# Designing a minibinder against profilin

The target was profilin from Mesangiospermae.

Target sequence: ADASSGDPVLRLAARPAPLFIPRPSPAYVSATTTTTTTTRDRSSPDRRRSPSGHSSSKPPPDGRMSWQTYVDEHLMCEIEGHHLTSAAIIGHDGTVWAQSAAFPSFKPEEMANIMKDFDEPGFLAPTGLFLGPTKYMVIQGEPGAVIRGKKGSGGVTVKKTGQALVIGIYDEPMTPGQCNMVVERLGDYLVEQGL

Starting binder: DGDEEELERRRRELIAELEYLRYDFAKLYEAGSVSAESLRLVDENYEDVMDYITSEKPEVIEMELMMDYFIVAIKRLQ

Structure prediction before any mutation:
């Protein structure tokens, strides 16, 4: 038997009207934007090349770095003593360019729905963002650029670039702001590089 | 302290507004303006939001952003 009482209309009878609440400014997002990000020395070439590159898009901005290096060194790095749980860089068509070991397996339609929300801001608001077995409540976003979701003490940030999605998943003790900062700084850099 | 009292008042106001938005959507359903599936989605979204608020006790600023997105969900379902 369904324990939800069945009829939603009956649950709402005789309720008082709540108070009006004005809209806030997103101050905590602003507080997370101050970090250095790309001050590394690009004149120190790395001997590794991308082993799992697909032919779906442009090469990484530094021809000596693989997409896996971006995940391992710029997403899974330590941020104020903490790390993302997992991360990935995924093409708009759902092709994985690189991912950390713990990144969830996802269905093609889950990426397609994320892309649809970037095309039609708010598409995921009523239903949530799914990544494999996990549903994230979408709590905010920047139309066409960023989707931010929450589940329990953790969450997800998806940053869209011209050719890819930069995705980070976190849990306590990392905060939503720390996740946003690390994901969005790499995504912003890729956008600046034409990716 | 007065700052904590003010923040707690704002938390209560935001929770009351969430409840009102859910209530208002149910009135649209009673009037035949939205579908039963849309009402189900609003109810599910509301319960997810309230579960998060109860378990994680987010800051007021985060609650206000969640309210904004709940409003987006409601608009898309109307």
């Amino acid at each position: 038997a369904d324990a939800s009482s069945g009829d939603p209309v009956l649950r709402l009878a005789a309720r008082p009207a709540p108070l009006f609440i004005p809209r806030p400014s997103p101050a905590y997002v602003s507080a997370t934007t101050t970090t250095t990000t790309t001050t590394r020395d690009r004149s120190s070439p790395d001997r590794r090349r991308s082993p799992s590159g697909h032919s779906s898009s442009k090469p990484p901005p530094d021809g000596r770095m693989s997409w896996q290096t971006y995940v391992d060194e710029h997403l899974m790095c330590e941020i104020e003593g903490h790390h993302l749980t997992s991360a990935a860089i995924i093409g708009h068509d759902g092709t994985v360019w690189a991912q950390s070991a713990a990144f969830p397996s996802f269905k093609p339609e889950e990426m397609a729905n994320i892309m649809k929300d970037f095309d039609e801001p708010g598409f995921l608001a009523p239903t949530g963002l799914f990544l494999g077995p996990t549903k994230y409540m979408v709590i905010q976003g920047e139309p066409g650029a960023v989707i931010r979701g929450k589940k329990g003490s953790g969450g997800v940030t998806v940053k869209k670039t011209g050719q890819a999605l930069v995705i980070g998943i976190y849990d306590e003790p990392m905060t939503p702001g720390q996740c946003n900062m690390v994901v969005e700084r790499l995504g912003d850099y890729l956008v600046e590089q034409g990716l | 302290d007065g700052d904590e009292e003010e923040l707690e008042r704002r938390r209560r106001e935001l929770i009351a507004e969430l409840e009102y938005l859910r209530y208002d959507f149910a009135k649209l359903y009673e009037a035949g303006s939205v579908s039963a599936e849309s009402l189900r989605l609003v109810d599910e979204n509301y319960e997810d939001v309230m579960d998060y608020i109860t378990s994680e006790k987010p800051e007021v600023i985060e609650m206000e952003l969640m309210m904004d997105y709940f409003i987006v969900a409601i608009k898309r379902l109307q």

No experimental data stand behind these structures or binding outcomes; all are predictions.

## The second and third helices and their surroundings

Trial 1 changed L to K at position 41, in the binder's second helix, where the leucine grazed target P126 and T127. Following this mutation, the complex showed impaired predicted binding. The variant could not be placed reliably on the target, so its contacts are unknown, though a charge may have been unwelcome beside these uncharged residues. The starting binder remained the parent sequence.

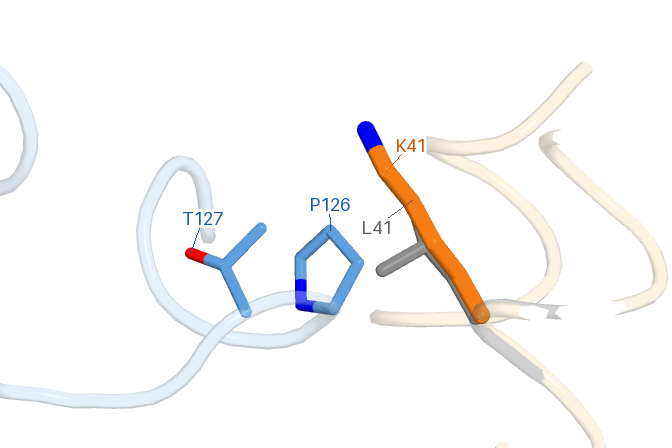
L to K at position 41, overlaid on the earlier pose near target P126 and T127, with the old side chain gray, the new one orange and target residues blue. Only one of the repeated predictions is pictured each time, with dashes for its possible hydrogen bonds; the description keeps to bonds found in a majority of the models.

Trial 2 changed E to W at position 62, in the third helix, where the glutamate lightly touched target Y28 and I139. For this variant, predicted association was on par with the parent sequence, which was retained. The tryptophan lay against target I139 and P176, but the binder shifted and its I61 and L65 left target Y28. The gains and losses may have cancelled.

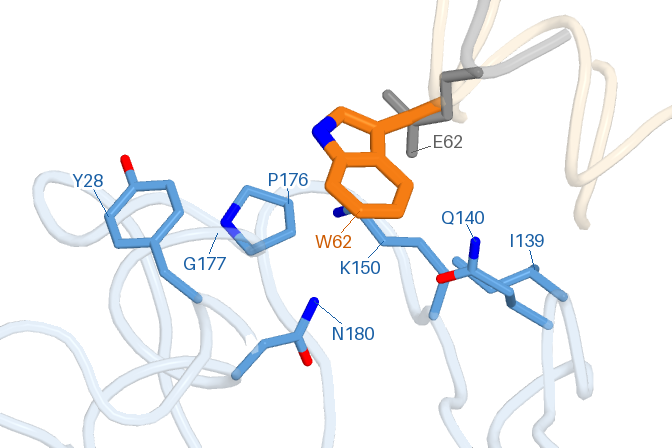
E to W at position 62, with target residues including Y28, I139, K150 and P176.

Trial 3 changed E to Q at position 30, a first-helix site with no lasting target contact. The prediction: no change in binding, and the mutation was dropped. The glutamine found no partner either. Elsewhere, binder E17 paired with target R15 and binder I71 met target L12, while packing on target Y28 and by binder L65 on target Q140 was lost.

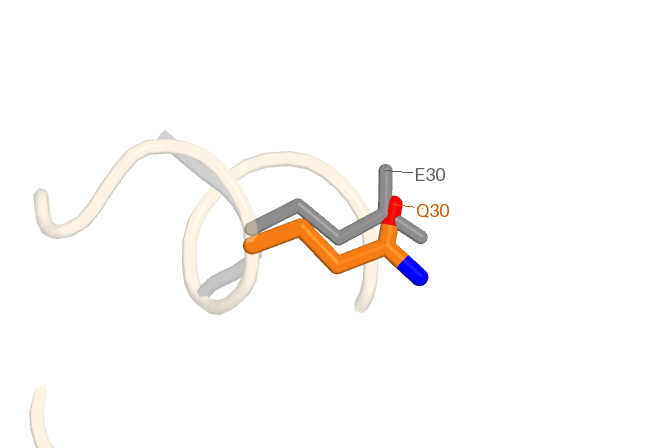
E to Q at position 30, with no target residue near enough to draw.

Trial 4 changed A to R at position 73, where the third helix rested on target A125 and P126. Predicted binding with the arginine worsened greatly, and the alanine stayed. No reliable arrangement of the complex emerged. A methyl group lets a helix approach a nonpolar surface closely, and a long, charged side chain probably could not be accommodated there.

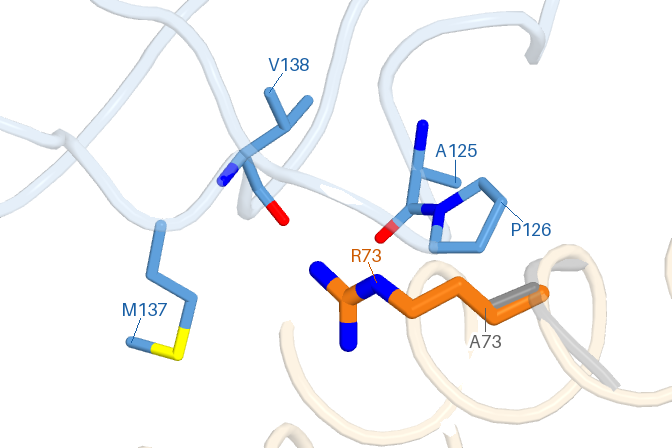
A to R at position 73, overlaid on the earlier pose beside target A125, P126, M137 and V138.

## The edges of the interface

Trial 5 changed E to Q at position 19, in the first helix, where the glutamate had no regular target partner. Relative to the parent sequence, computed binding persisted unchanged, and the mutation was not kept. The glutamine also stayed free, while binder L65 slipped off target Y28. The charge here seemed to matter little.

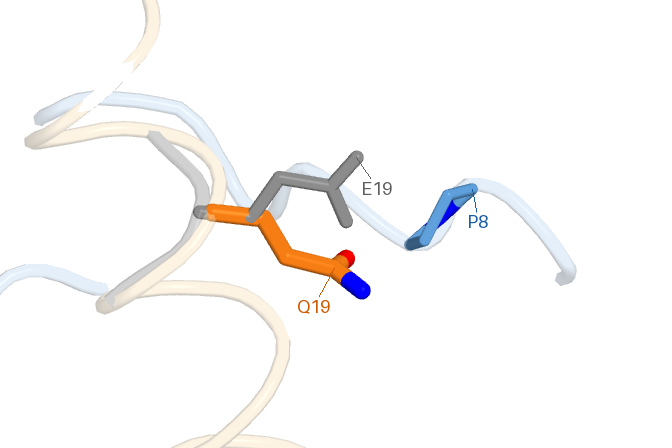
E to Q at position 19, with target P8.

Trial 6 changed E to K at position 30, reversing the charge of a residue that lay clear of the target. Following this mutation, the complex showed unchanged predicted binding, so the glutamate remained. The lysine made no lasting contact, and binder I61 and L65 lost packing as the binder moved. Acidic, neutral and basic residues had fared alike here, as would suit a site facing solvent.

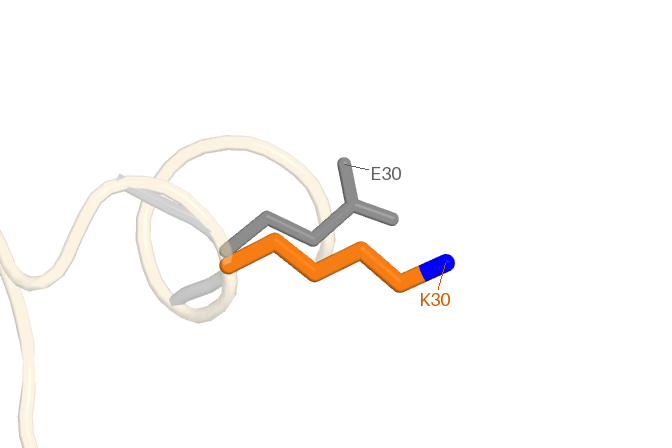
E to K at position 30, with no target residue close enough to show.

Trial 7 changed K to R at position 75, in the third helix, where the lysine did not consistently reach the target. For the binder carrying arginine, modelled association was level with the parent sequence, which stood. The arginine only brushed target A17. Target R15 formed a salt bridge with binder E17 but also came near binder R10, so attraction and repulsion may have offset each other. Packing on target Y28 was again lost.

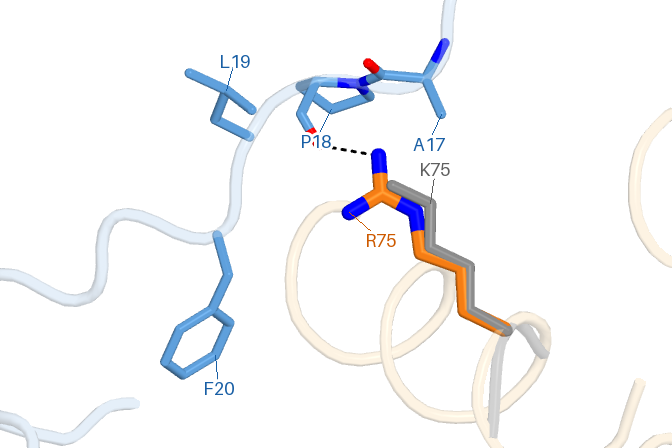
K to R at position 75, with target A17, P18, L19 and F20.

Trial 8 changed E to D at position 56, in the loop between the second and third helices, where the glutamate skimmed target G152 and S153. The prediction: a far better binder, which became the parent sequence. The aspartate itself had no stable target contact. The binder resettled, however, with its E62 forming a salt bridge to target K150 and its L65 trading target Y28 for I139. The hydrogen bond from binder N45 moved from the backbone of target A125 to that of P126. Shortening the side chain while keeping its charge may have let the helices seat more favorably.

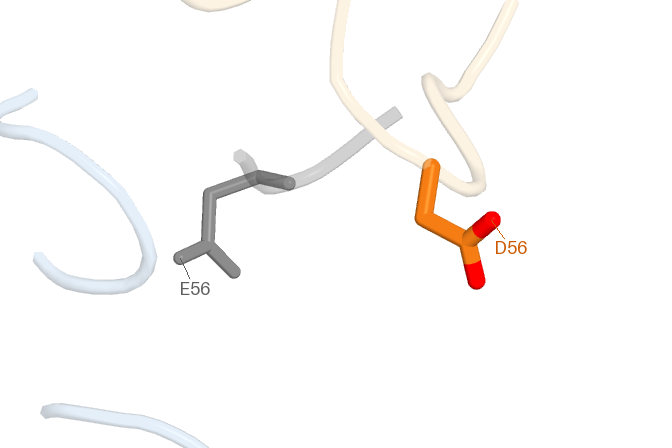
E to D at position 56, with no target residue within drawing range.

## The third helix near target I139 and K150

Trial 9 changed E to R at position 62, where the glutamate now lay against target K150 and P176 and paired with the lysine's charge. Predicted binding with the arginine worsened sharply, and it was discarded. It reached the same residues but set a positive charge beside target K150, and binder L65 lost target I139. Exchanging attraction for repulsion was the likely cause.

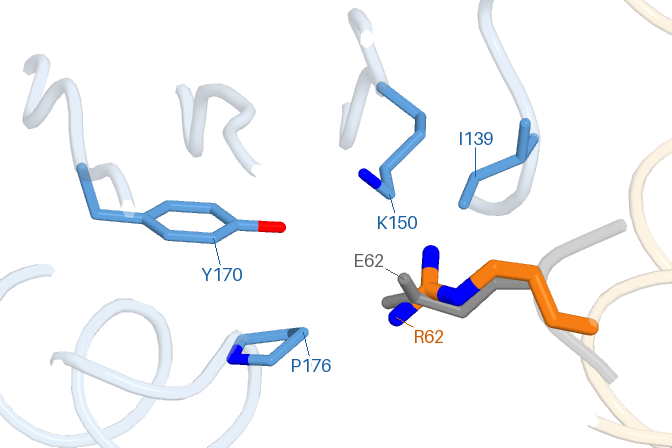
E to R at position 62, with target I139, K150, Y170 and P176.

Trial 10 changed L to Q at position 65, where the leucine sat against target I139 and Q140. Relative to the parent sequence, predicted binding improved, and the mutation was carried forward. The binder shifted, but the glutamine kept the same partners, so the contacts did not explain the gain. An amide may have suited the partly polar surroundings of target Q140 in this version of the binder.

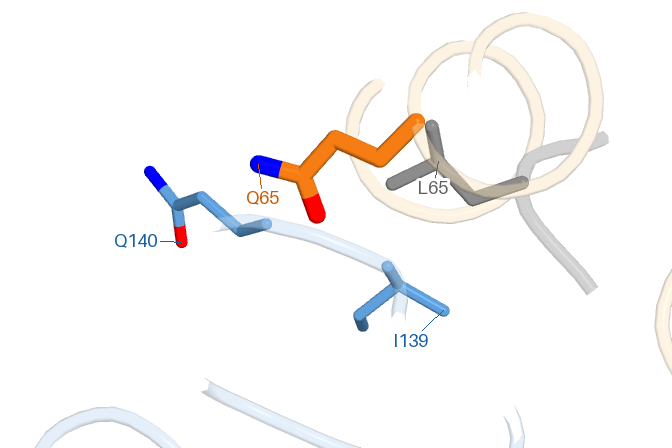
L to Q at position 65, with target I139 and Q140.

Trial 11 changed Y to G at position 69, removing a ring that covered target V138, I139 and Q140. Following this mutation, the complex showed improved predicted binding, and the variant became the parent sequence. The glycine made only glancing contact with target M137, V138 and I139. Binder N45 gained packing on target M137 and binder E62 on target P176, while binder A73 lost target P126. Glycine usually destabilizes a helix, but removing the ring may have allowed a closer fit against the target's strand.

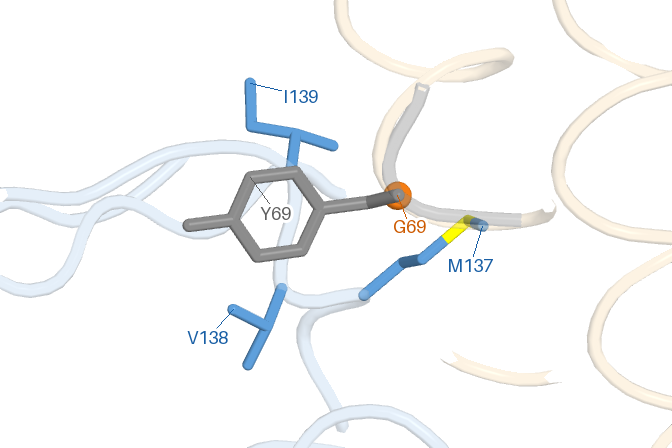
Y to G at position 69, with target M137, V138 and I139.

## The binder's C-terminal end near target G122

Trial 12 changed R to E at position 76. The arginine had leaned on target G122 and P126 and hydrogen-bonded to the G122 backbone. For the binder carrying glutamate, expected association matched the parent sequence, which was kept. The glutamate retained both packing partners without the hydrogen bond, and binder V72 left target A125. Neither that bond nor the positive charge appeared essential.

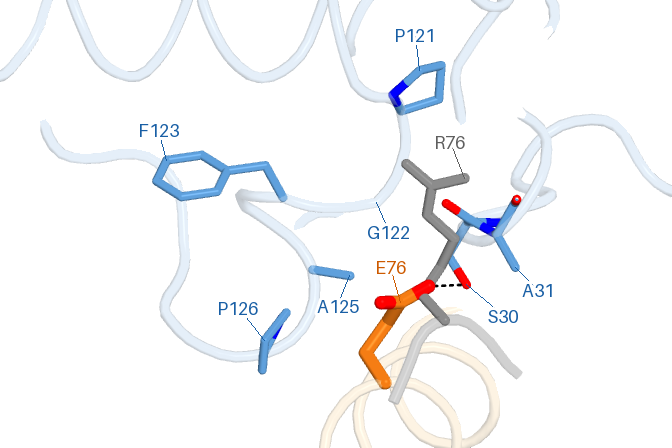
R to E at position 76, with target residues including G122, F123, A125 and P126.

Trial 13 changed R to N at position 76, putting a shorter, neutral residue where the arginine met target G122 and P126. The computed result: no change in binding, and the arginine stayed. The asparagine preserved the backbone hydrogen bond and the contact with target P126, though binder V72 again left target A125. The site seemed to accept quite different polar side chains.

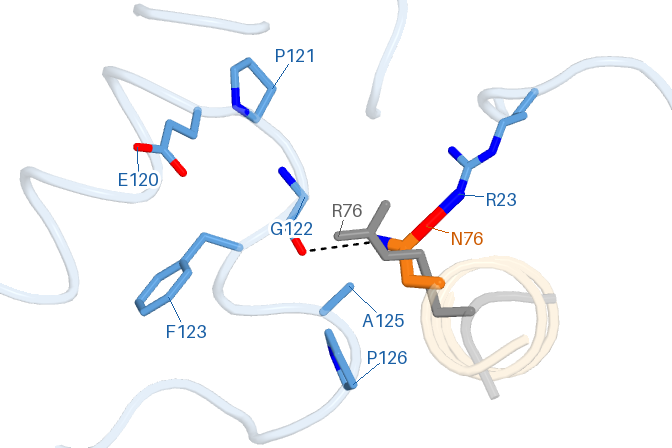
R to N at position 76, with target residues including E120, G122, F123 and P126.

## The central face and the flanking first helix

Trial 14 changed Q to L at position 65, restoring the original residue where the glutamine now rested on target I139. Predicted binding with the leucine held, and the glutamine was retained. The leucine contacted both target I139 and Q140. Glutamine's earlier advantage thus seemed to depend on context, since it had appeared while the binder still carried tyrosine at position 69, a helical turn away.

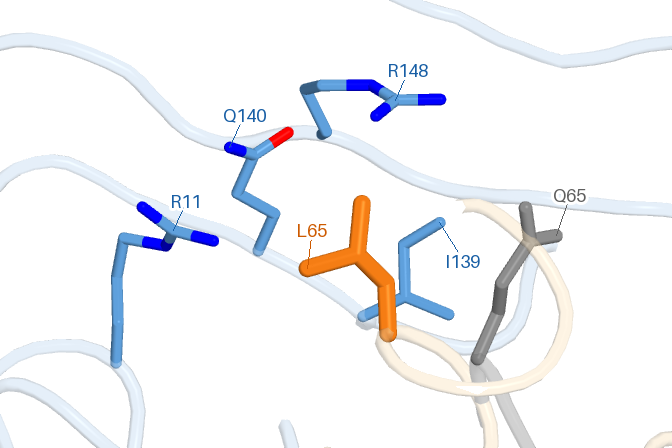
Q to L at position 65, with target R11, I139, Q140 and R148.

Trial 15 changed L to W at position 21, a first-helix site without a persistent target contact. Relative to the parent sequence, modelled binding was unchanged, and the mutation was set aside. The tryptophan reached target P22, but this contact outside the main binding surface apparently added little.

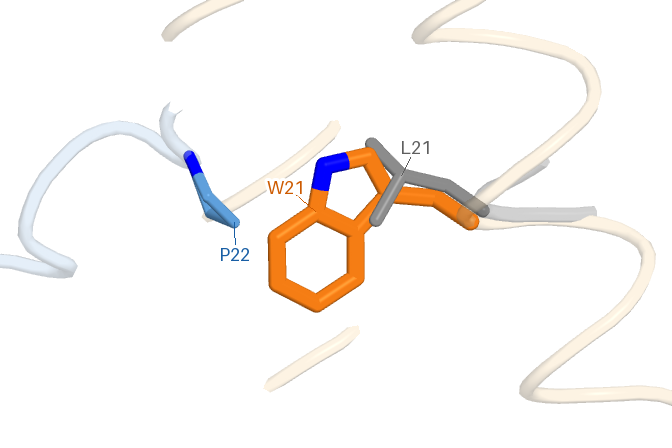
L to W at position 21, with target P22.

Trial 16 changed F to L at position 70, in the third helix, where the ring just reached target M137. Following this mutation, the complex showed unchanged predicted binding, and the phenylalanine stayed. The leucine touched target M137 just as lightly. Elsewhere, binder L41 met target P126, binder D48 met target M137, and the backbones of binder Q65 and target Q140 formed a hydrogen bond. Binder E62 lost packing on target K150, possibly offsetting those gains.

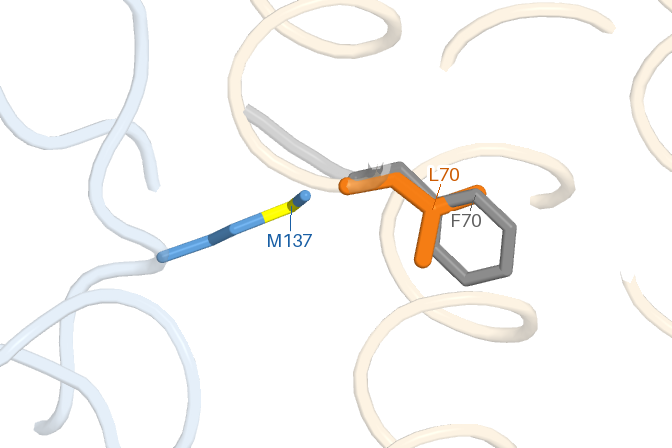
F to L at position 70, with target M137.

Trial 17 changed E to M at position 62, where the glutamate contacted target P176 and held its salt bridge with target K150. For the binder carrying methionine, predicted association was favored over the parent sequence, and the mutation was adopted. The methionine nestled against target I139, K150 and P176. Binder D48 exchanged its salt bridge with target K135 for packing on target M137, while target Q140 gained contact with binder D68 and a backbone hydrogen bond with binder Q65. Target R23 parted from both binder E17 and the like-charged binder R10.

A flexible, nonpolar chain probably suited the patch formed by target I139, P176 and the hydrocarbon stem of K150, without the cost of stripping water from a charge. Tryptophan had brought no predicted gain here, perhaps because of its rigid bulk or the different parent sequence.

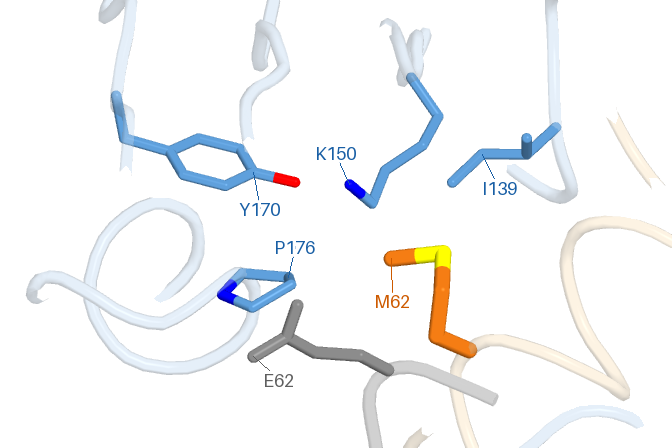
E to M at position 62, with target I139, K150, Y170 and P176.

Trial 18 changed M to Y at position 66, where the methionine lay on target I139 and K150. The prediction: no change in binding, so the methionine remained. The tyrosine kept those partners and added target M137, but binder Y52 lost target K150. The larger ring may simply have redistributed the packing.

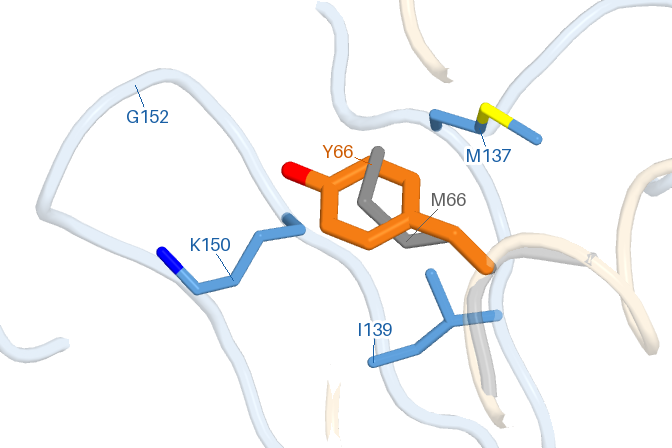
M to Y at position 66, with target M137, I139, K150 and G152.

## The whole interface

The best design came from trial 17, and its predicted binding was far better than that of the starting binder. It carried E to D at position 56, E to M at position 62, L to Q at position 65 and Y to G at position 69.

Final binder: DGDEEELERRRRELIAELEYLRYDFAKLYEAGSVSAESLRLVDENYEDVMDYITSDKPEVIMMEQMMDGFIVAIKRLQ

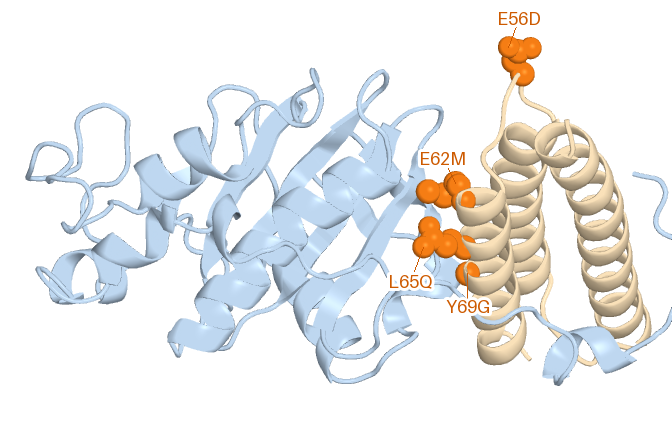
The final complex, with the target pale blue, the binder pale orange and the side chains that differ from the start as orange spheres.

The predictions favored a largely nonpolar interface carried by the binder's second and third helices. Binder N45, D48 and V49 gathered around target M137; binder Y52, M62 and M66 covered the patch around target I139 and K150; and binder V72, A73 and L77 lay over target A125 and P126. Binder L41 met target T127, and binder Y20 reached from the first helix to target P8. Polar support came from a salt bridge between binder E44 and target K135, and from hydrogen bonds joining binder N45, Q65 and R76 to the target backbone at P126, Q140 and G122, respectively.

On the binder, the predictions favored aspartate over glutamate at 56, flexible nonpolar methionine at 62, glycine over tyrosine at 69, and keeping the small alanine at 73 and the leucine at 41. Once glycine occupied 69, glutamine and leucine served equally at 65. Position 76 accepted varied polar residues, 66 and 70 tolerated the hydrophobic alternatives tried, and mutations at 19, 21, 30 and 75 made little difference. What the predictions disfavored was a long, positively charged side chain at 41, 62 or 73, above all arginine beside target K150 or against target A125 and P126.